Client: My target is the chemotaxis protein CheX from Bacillaceae, or possibly one domain of it: MSTTVSNTLEDLHGSTIESIKQVLPIPHENITAPELRSELTCQFGVLVGITGSINGKVLYKSDVDFFSSVGELMFGMELEGDMLKSFAGELGNMISGGLCTNVFSKGMTIDITAPTIMEGNMSLSGFKEAIEIVMIFQGGKKLEIGLMID

The starting design is a 72-residue minibinder: MSKKNKKKLKKMVEVASEFIKENYGVDLEDYDVDDDEDADILFGYLEEYAKYLSEGFASLFVKLIKKLKEAQ

Predicted structure:
């Protein structure tokens, strides 16, 4: 018996990956195959809601150093504390905006919510279907992406 | 502006310099970060760079500028 990712999640998957490639200034080296999840965990990340043709959420999670490194590449300075969280939120907003643009070409119209910074030791569940993908960037940096549909 | 914050400004200028040169015809390296008037000019161009990236980054950058100036 095989479990397959829905067409909806496949479209979200491809559209999100393309947006991340366009927004982040770091070349990726590898992208894992999507893995189905019944629960997602997060210690630090950005949560963005999706509404419209699809209702769900996208989670961009990594360590603080990943977001700080991206900020330094984009602005030339290390961000800390509330400024780093604001930066991470804006990255999530930009990536999710690109996701909206990319899925439109596939016949879907979605909107996004304001980003929520997640910090602590949290788990997310209650979605109908979810996948997790890991993008590995130059220097061993990782971004983990959770795509959830309700 | 402190020595530490002038060093930060200098790094921010390095990151934005190619964009500003290509789009505004200005070489930001011609400005002296140790001169207060030049630093204000540099902040203006850095804000233009942030706007090019996104509206949200421009807002973040305004807060960064205030922080850099207050830490004299």
């Amino acid at each position: 018996m095989s479990t397959t990712v829905s067409n909806t999640l496949e479209d979200l998957h491809g559209s999100t990956i393309e947006s991340i490639k366009q927004v982040l200034p770091i070349p990726h080296e590898n992208i894992t195959a999507p893995e189905l999840r019944s629960e997602l965990t997060c210690q630090f990340g950005v949560l963005v809601g999706i509404t419209g043709s699809i209702n769900g959420k996208v989670l961009y999670k990594s360590d603080v150093d990943f977001f700080s490194s991206v900020g330094e590449l984009m602005f030339g300075m290390e961000l800390e504390g509330d400024m780093l969280k604001s930066f991470a939120g804006e990255l999530g907003n930009m990536i999710s905006g690109g996701l909206c643009t990319n899925v439109f070409s596939k016949g879907m119209t979605i909107d996004i919510t304001a980003p929520t910074i997640m910090e602590g030791n949290m788990s997310l569940s209650g979605f109908k279907e979810a996948i997790e993908i890991v993008m590995i960037f130059q220097g061993g940096k990782k971004l983990e992406i959770g795509l959830m549909i309700d | 502006m402190s020595k530490k914050n002038k060093k930060k400004l200098k790094k921010m200028v390095e990151v934005a310099s190619e964009f500003i040169k290509e789009n505004y015809g200005v070489d930001l390296e011609d400005y002296d970060v140790d001169d207060d008037e030049d630093a204000d000019i540099l902040f203006g161009y850095l804000e233009e760079y942030a706007k090019y990236l996104s509206e949200g980054f421009a807002s973040l950058f305004v807060k960064l500028i205030k922080k850099l100036k207050e830490a004299q």

How does it sit?

Consultant: Every structure and outcome here is a computed prediction, with no assay behind it. The binder's three helices cover a largely hydrophobic patch formed by two target helices and the loop between them. Binder F57 lies among target M74, F75, F87, E90, L91 and M94, while binder L60, K63 and L64 gather around target M83. Binder K11 forms a salt bridge with target E72, S54 hydrogen-bonds to target E90, and Y49 to the backbone of target M74. This design is our first parent sequence.

Client: Binder V15, in helix 1, rests against target F75 and G76. Does V15T make a weaker binder?

Consultant: Yes, it is predicted to be weaker. Threonine keeps the F75 contact but loses G76. It is about the size of valine, but its hydroxyl probably suits this nonpolar spot less well than a methyl.

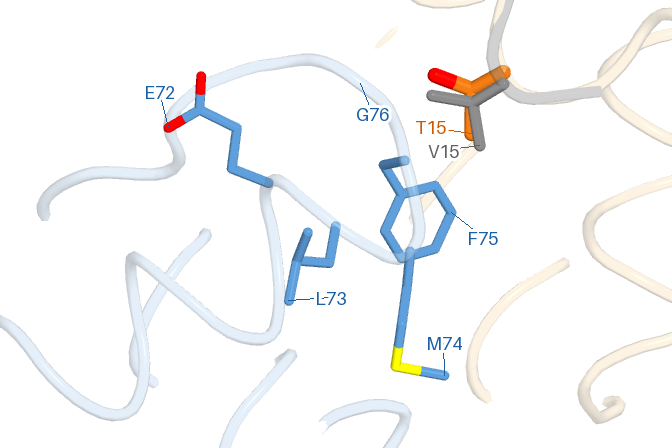
V15T near target F75 and G76, with the old side chain gray, the new one orange and target residues blue. Throughout, dashed lines are the polar contacts of just the one model drawn; a bond that most other predictions lack is treated as absent in the text.

Client: Assess whether V15G, at that same position, damages binding.

Consultant: It does; predicted binding suffers badly, and no reliable bound arrangement emerges. Glycine removes the side chain that meets target F75 and may also destabilize the helix.

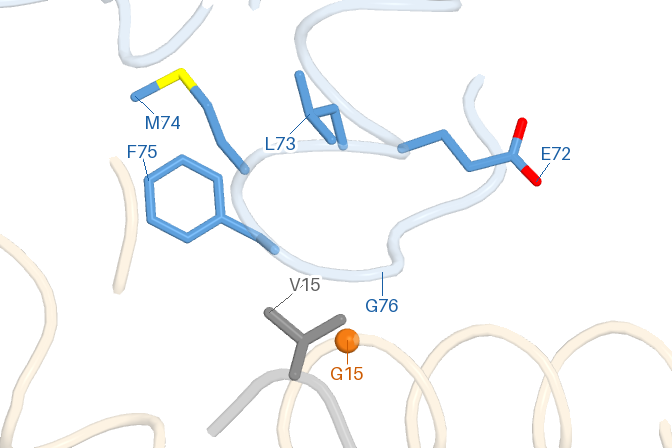
V15G with target residues E72 through G76.

Client: Binder K8, also in helix 1, only grazes target M77. Would you expect K8I to loosen the hold?

Consultant: Yes, the modelled hold loosens sharply, and the binder can no longer be placed with confidence. So faint an original contact doesn't explain the loss.

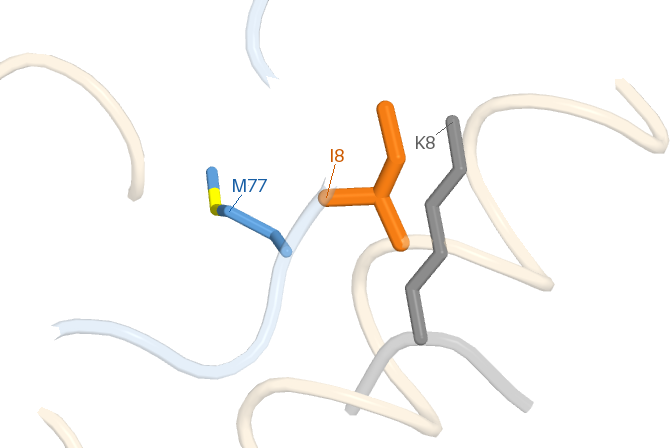
K8I beside target M77.

Client: Binder D40, in helix 2, has no consistent contact with the target. If we swap in D40E, does the binder hold on differently?

Consultant: Not really; the prediction is much as before. Glutamate keeps the charge and also stays clear of the target. Binder F57 loses contact with target L91, at no apparent cost. The parent sequence stays.

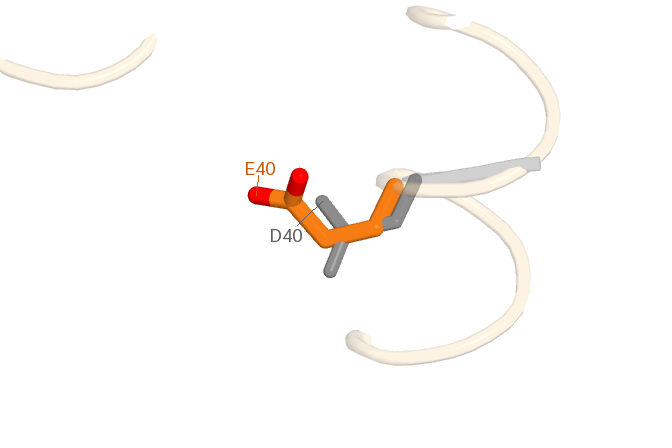
D40E, with no target residue close enough to draw.

Client: In helix 3, binder K63 touches target M83, and L64 touches M77, L79 and M83. If K63R and L64Y were adopted together, would they be worth keeping?

Consultant: Yes, predicted binding improves greatly, and this variant becomes the parent sequence. Both positions keep their contacts, while R63 adds a hydrogen bond to target S86 and Y64 one to the backbone of E78. Elsewhere, binder M12 gains target G76, and Y49 meets target F75 as F61 leaves it. Adding hydrogen bonds while preserving hydrophobic contact probably helps, though neither change can take the credit alone.

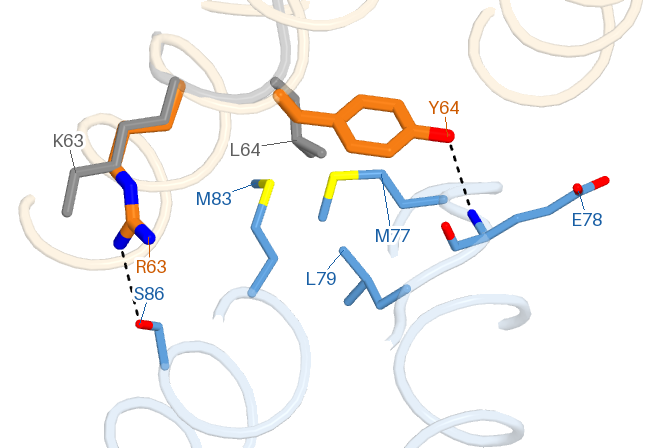
K63R and L64Y with target M77, E78, L79, M83 and S86.

Client: Binder K11, in helix 1, pairs with target E72. For my report, what is the expected effect of K11R?

Consultant: It is expected to enhance binding, so R11 joins the parent sequence. Arginine keeps the salt bridge and also touches target G76, a contact lysine lacks in the preceding design. Its broader charged group may reach the acid more easily while the chain lies against the loop.

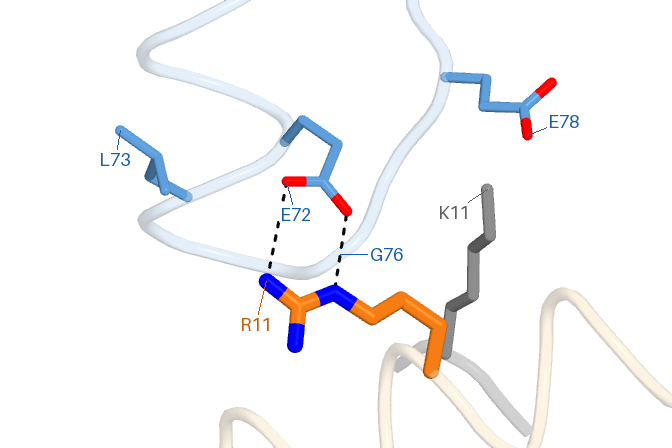
K11R with target E72, L73, G76 and E78.

Client: Binder V15 now touches target M74 and F75, and G56, in helix 3, just brushes E90. Do V15T and G56K together make a weaker binder?

Consultant: Yes, far weaker in the prediction. T15 stays against F75 and hydrogen-bonds to its backbone, and K56 leans on E90 without forming a salt bridge. Binder Y49 loses target M74 and F75, and R63 loses its bond to S86. The interface seems to shift, but this variant cannot separate the two changes.

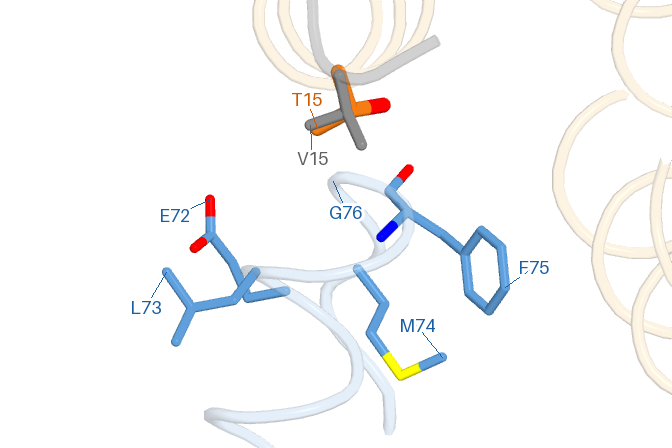
V15T with target E72, L73, M74, F75 and G76.

Client: Binder L53, in helix 2, meets target F75 and M94. Assess whether L53A damages binding.

Consultant: It does; computed binding suffers. Alanine still touches F75 but no longer reaches M94, probably leaving a gap over the hydrophobic patch.

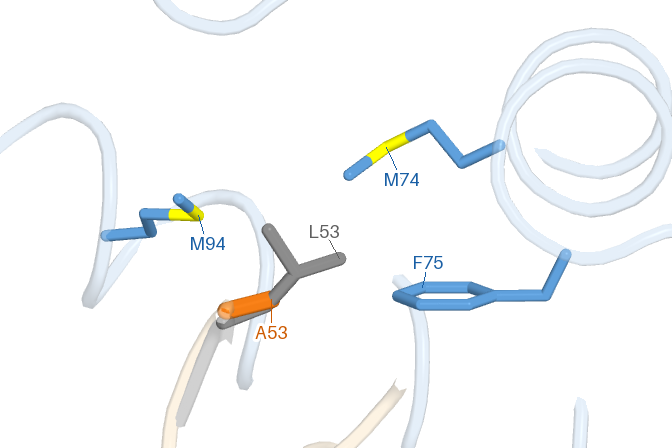
L53A with target M74, F75 and M94.

Client: Back to binder G56, at the fringe of target E90. Would you expect G56T to loosen the hold?

Consultant: Yes, the predicted hold is much looser. Threonine presses against E90, binder S54 loses its hydrogen bond to that residue, and Y49 again parts from target M74 and F75. Both variants with a side chain at 56 fare badly, which suggests there is little room here.

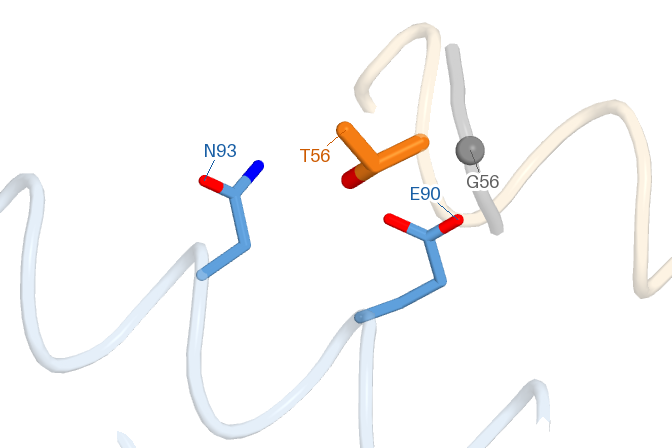
G56T beside target E90 and N93.

Client: Binder K67, in helix 3, lies against target M83. If we swap in K67H, is the hold any different?

Consultant: Not really; it is modelled as about the same. Histidine also touches M83, so this contact probably doesn't need lysine's charge. The parent sequence keeps K67.

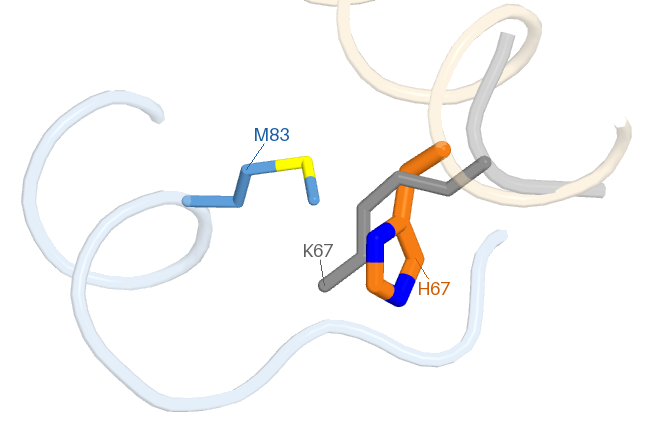
K67H beside target M83.

Client: Binder L60, in helix 3, contacts target M77, M83 and F87. Would L60E be worth keeping?

Consultant: No, predicted binding declines steeply. Glutamate gives up those partners and touches only S86. Binder F57 also loses target M74, and R63 loses M83. A charge is probably costly to bury among methionines and a phenylalanine.

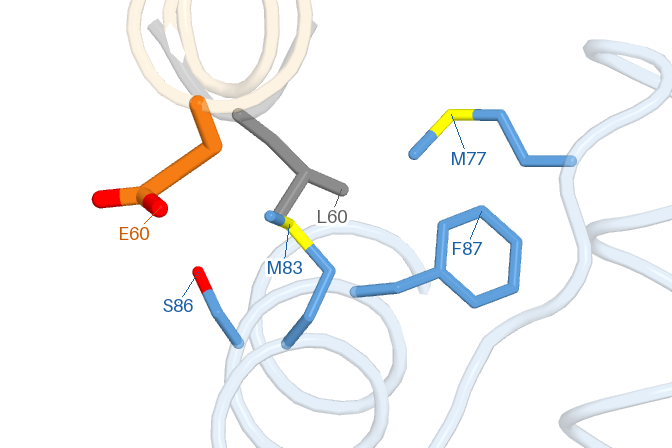
L60E with target M77, M83, S86 and F87.

Client: Binder Y64 lies against target M77, L79 and M83 and bonds to the E78 backbone. Briefly, what is the expected effect of Y64R?

Consultant: It is expected to diminish binding greatly. Arginine retains the backbone bond and M77 but loses L79 and M83, and binder K8, M12 and Y49 each lose a contact too. The hydrogen bond seems insufficient without the ring's nonpolar surface.

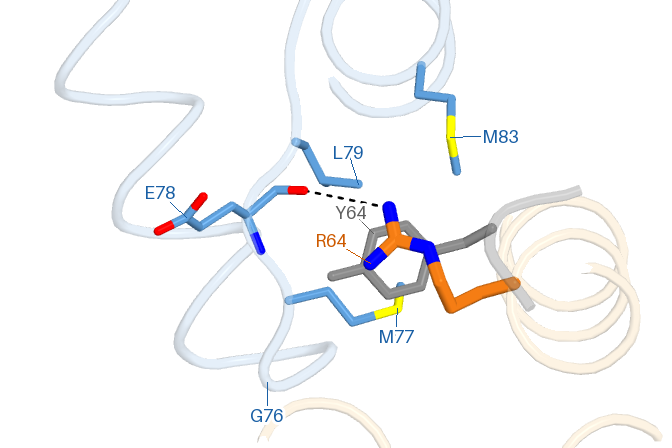
Y64R with target G76, M77, E78, L79 and M83.

Client: Binder A50, in helix 2, touches target F75. Does A50L, combined with Y64H at the tyrosine just discussed, make a weaker binder?

Consultant: Yes, it is predicted to be far weaker, with no dependable placement on the target. Leucine might crowd F75, and histidine might cover less than tyrosine, but either change or both could be responsible.

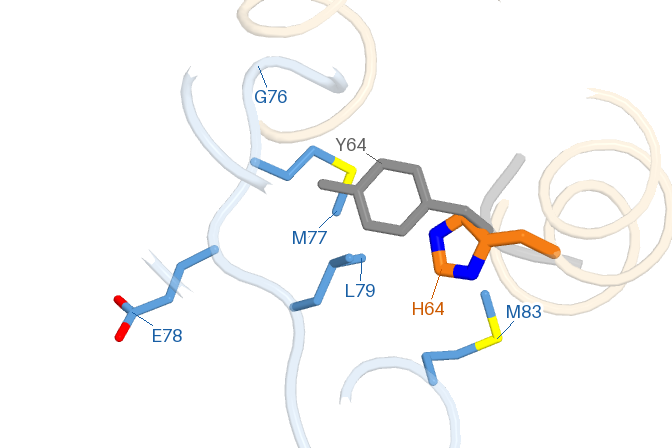
Y64H with target G76, M77, E78, L79 and M83.

Client: Return to binder L53, against target F75 and M94. Assess whether L53F damages binding.

Consultant: It doesn't; predicted binding improves, and F53 enters the parent sequence. Phenylalanine keeps both partners and adds target M74. The trend from alanine through leucine to phenylalanine suggests this spot rewards more hydrophobic surface.

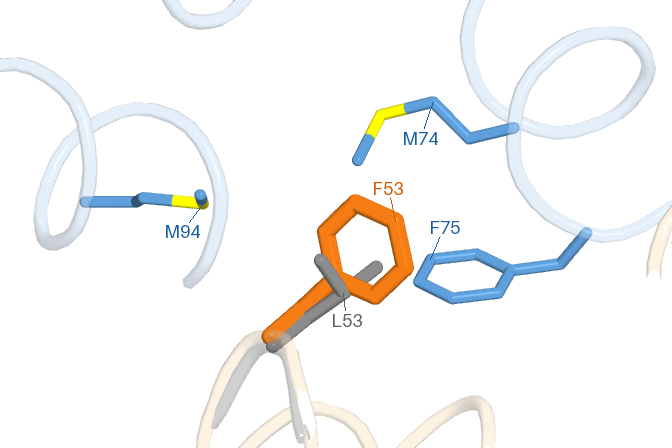
L53F with target M74, F75 and M94.

Client: Binder L60 now touches target M83 and F87. Would you expect L60I to loosen the hold?

Consultant: No, the modelled hold is essentially unchanged. Isoleucine keeps F87 and trades M83 for S86. Set against glutamate, this suggests that being nonpolar matters more than exact shape. L60 stays.

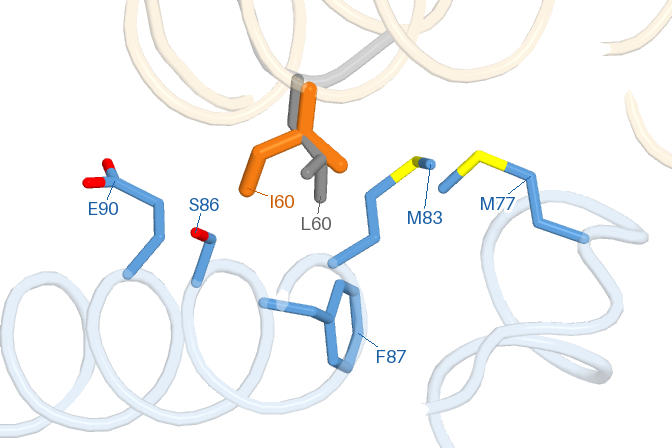
L60I with target M77, M83, S86, F87 and E90.

Client: Binder R11 bridges to target E72 and touches G76. If we swap in R11I, does the binder hold on differently?

Consultant: Yes, it loses much of its predicted hold. Isoleucine touches G76 but cannot form the salt bridge. Binder Y49 loses target M74 and F75, and F53 loses M74. The charge pair probably helps position this side of the interface.

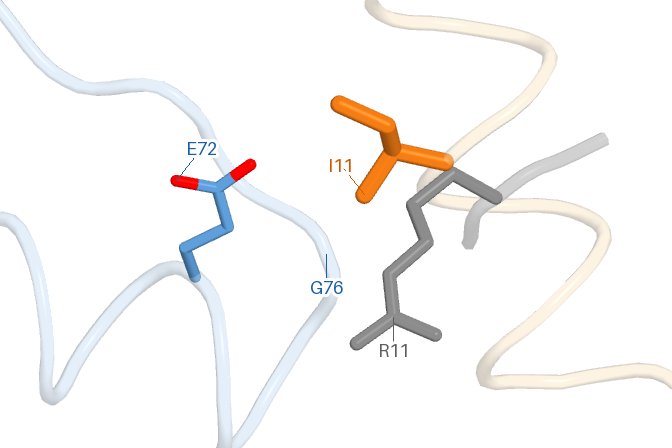
R11I with target E72 and G76.

Client: Binder K8 now rests against target E78. Would K8L be worth keeping?

Consultant: Not especially; computed binding hardly changes, so K8 stays. Leucine also touches E78, and binder K4 forms a salt bridge with that residue, perhaps compensating for the lost charge. The contrast with K8I could reflect leucine's better fit in helices or the different parent sequence.

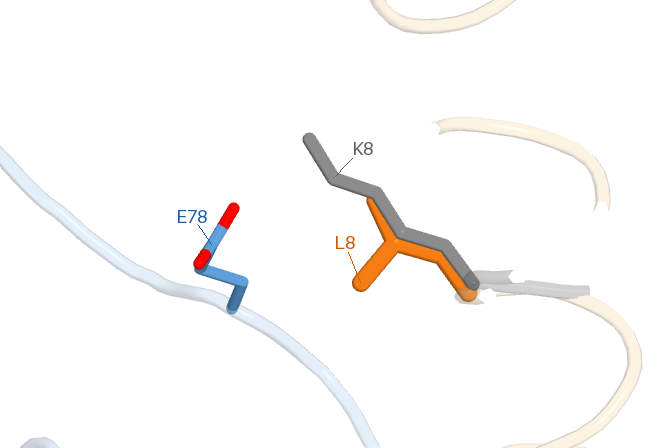
K8L beside target E78.

Client: What is the expected effect of Y64H alone, replacing the tyrosine that meets target M77, L79, M83 and the E78 backbone?

Consultant: It is expected to diminish binding. Histidine keeps M77 and M83 but loses L79 and the backbone bond, probably because it is shorter. The loss is milder than with A50L included, hinting that leucine adds harm, although the parent sequences differ.

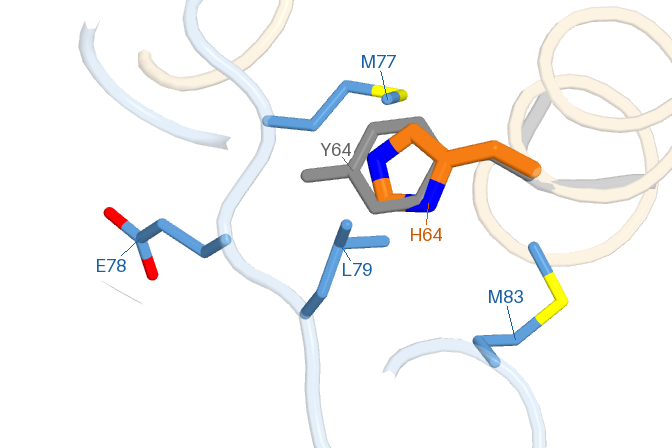
Y64H with target M77, E78, L79 and M83.

Client: Which design comes out best overall?

Consultant: The one carrying K11R, L53F, K63R and L64Y. It is predicted to bind far better than the starting design, with a confidently modelled interface.

Its sequence is: MSKKNKKKLKRMVEVASEFIKENYGVDLEDYDVDDDEDADILFGYLEEYAKYFSEGFASLFVRYIKKLKEAQ

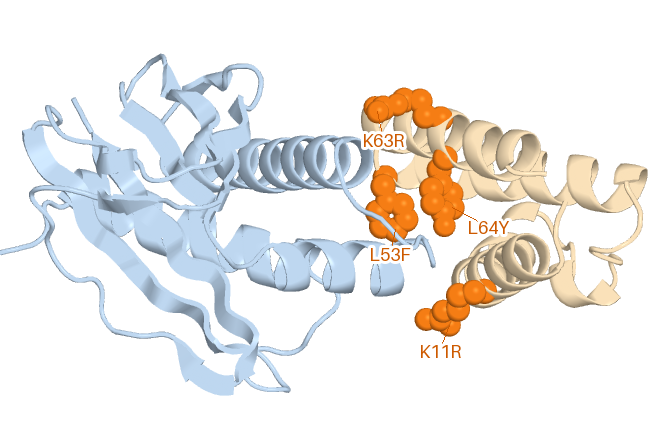
The final complex, with the target pale blue, the binder pale orange and side chains that differ from the start as orange spheres.

Client: So what does this target want from a binder?

Consultant: The predictions favor hydrophobic coverage with polar anchors around it. Binder F53 and F57 cover target M74, F75 and M94, valine at 15 meets F75, and leucine or isoleucine at 60 meets F87. Tyrosine at 64 is preferred for covering target M77, L79 and M83 while bonding to the E78 backbone.

Around these, they favor a positive residue at binder 11, preferably arginine, facing target E72. The best design also has hydrogen bonds from binder Y49 to the target's M74 backbone, S54 to E90 and R63 to S86, though none of those residues is changed on its own. Binder 40 and 67 tolerate the changes tried, while position 8 gives mixed results.

The predictions argue against threonine or glycine at 15, a small residue at 53, a negative charge at 60, arginine or histidine at 64, and losing the charge at 11. Added bulk at 56 looks unfavorable too, as it may, less certainly, at 50.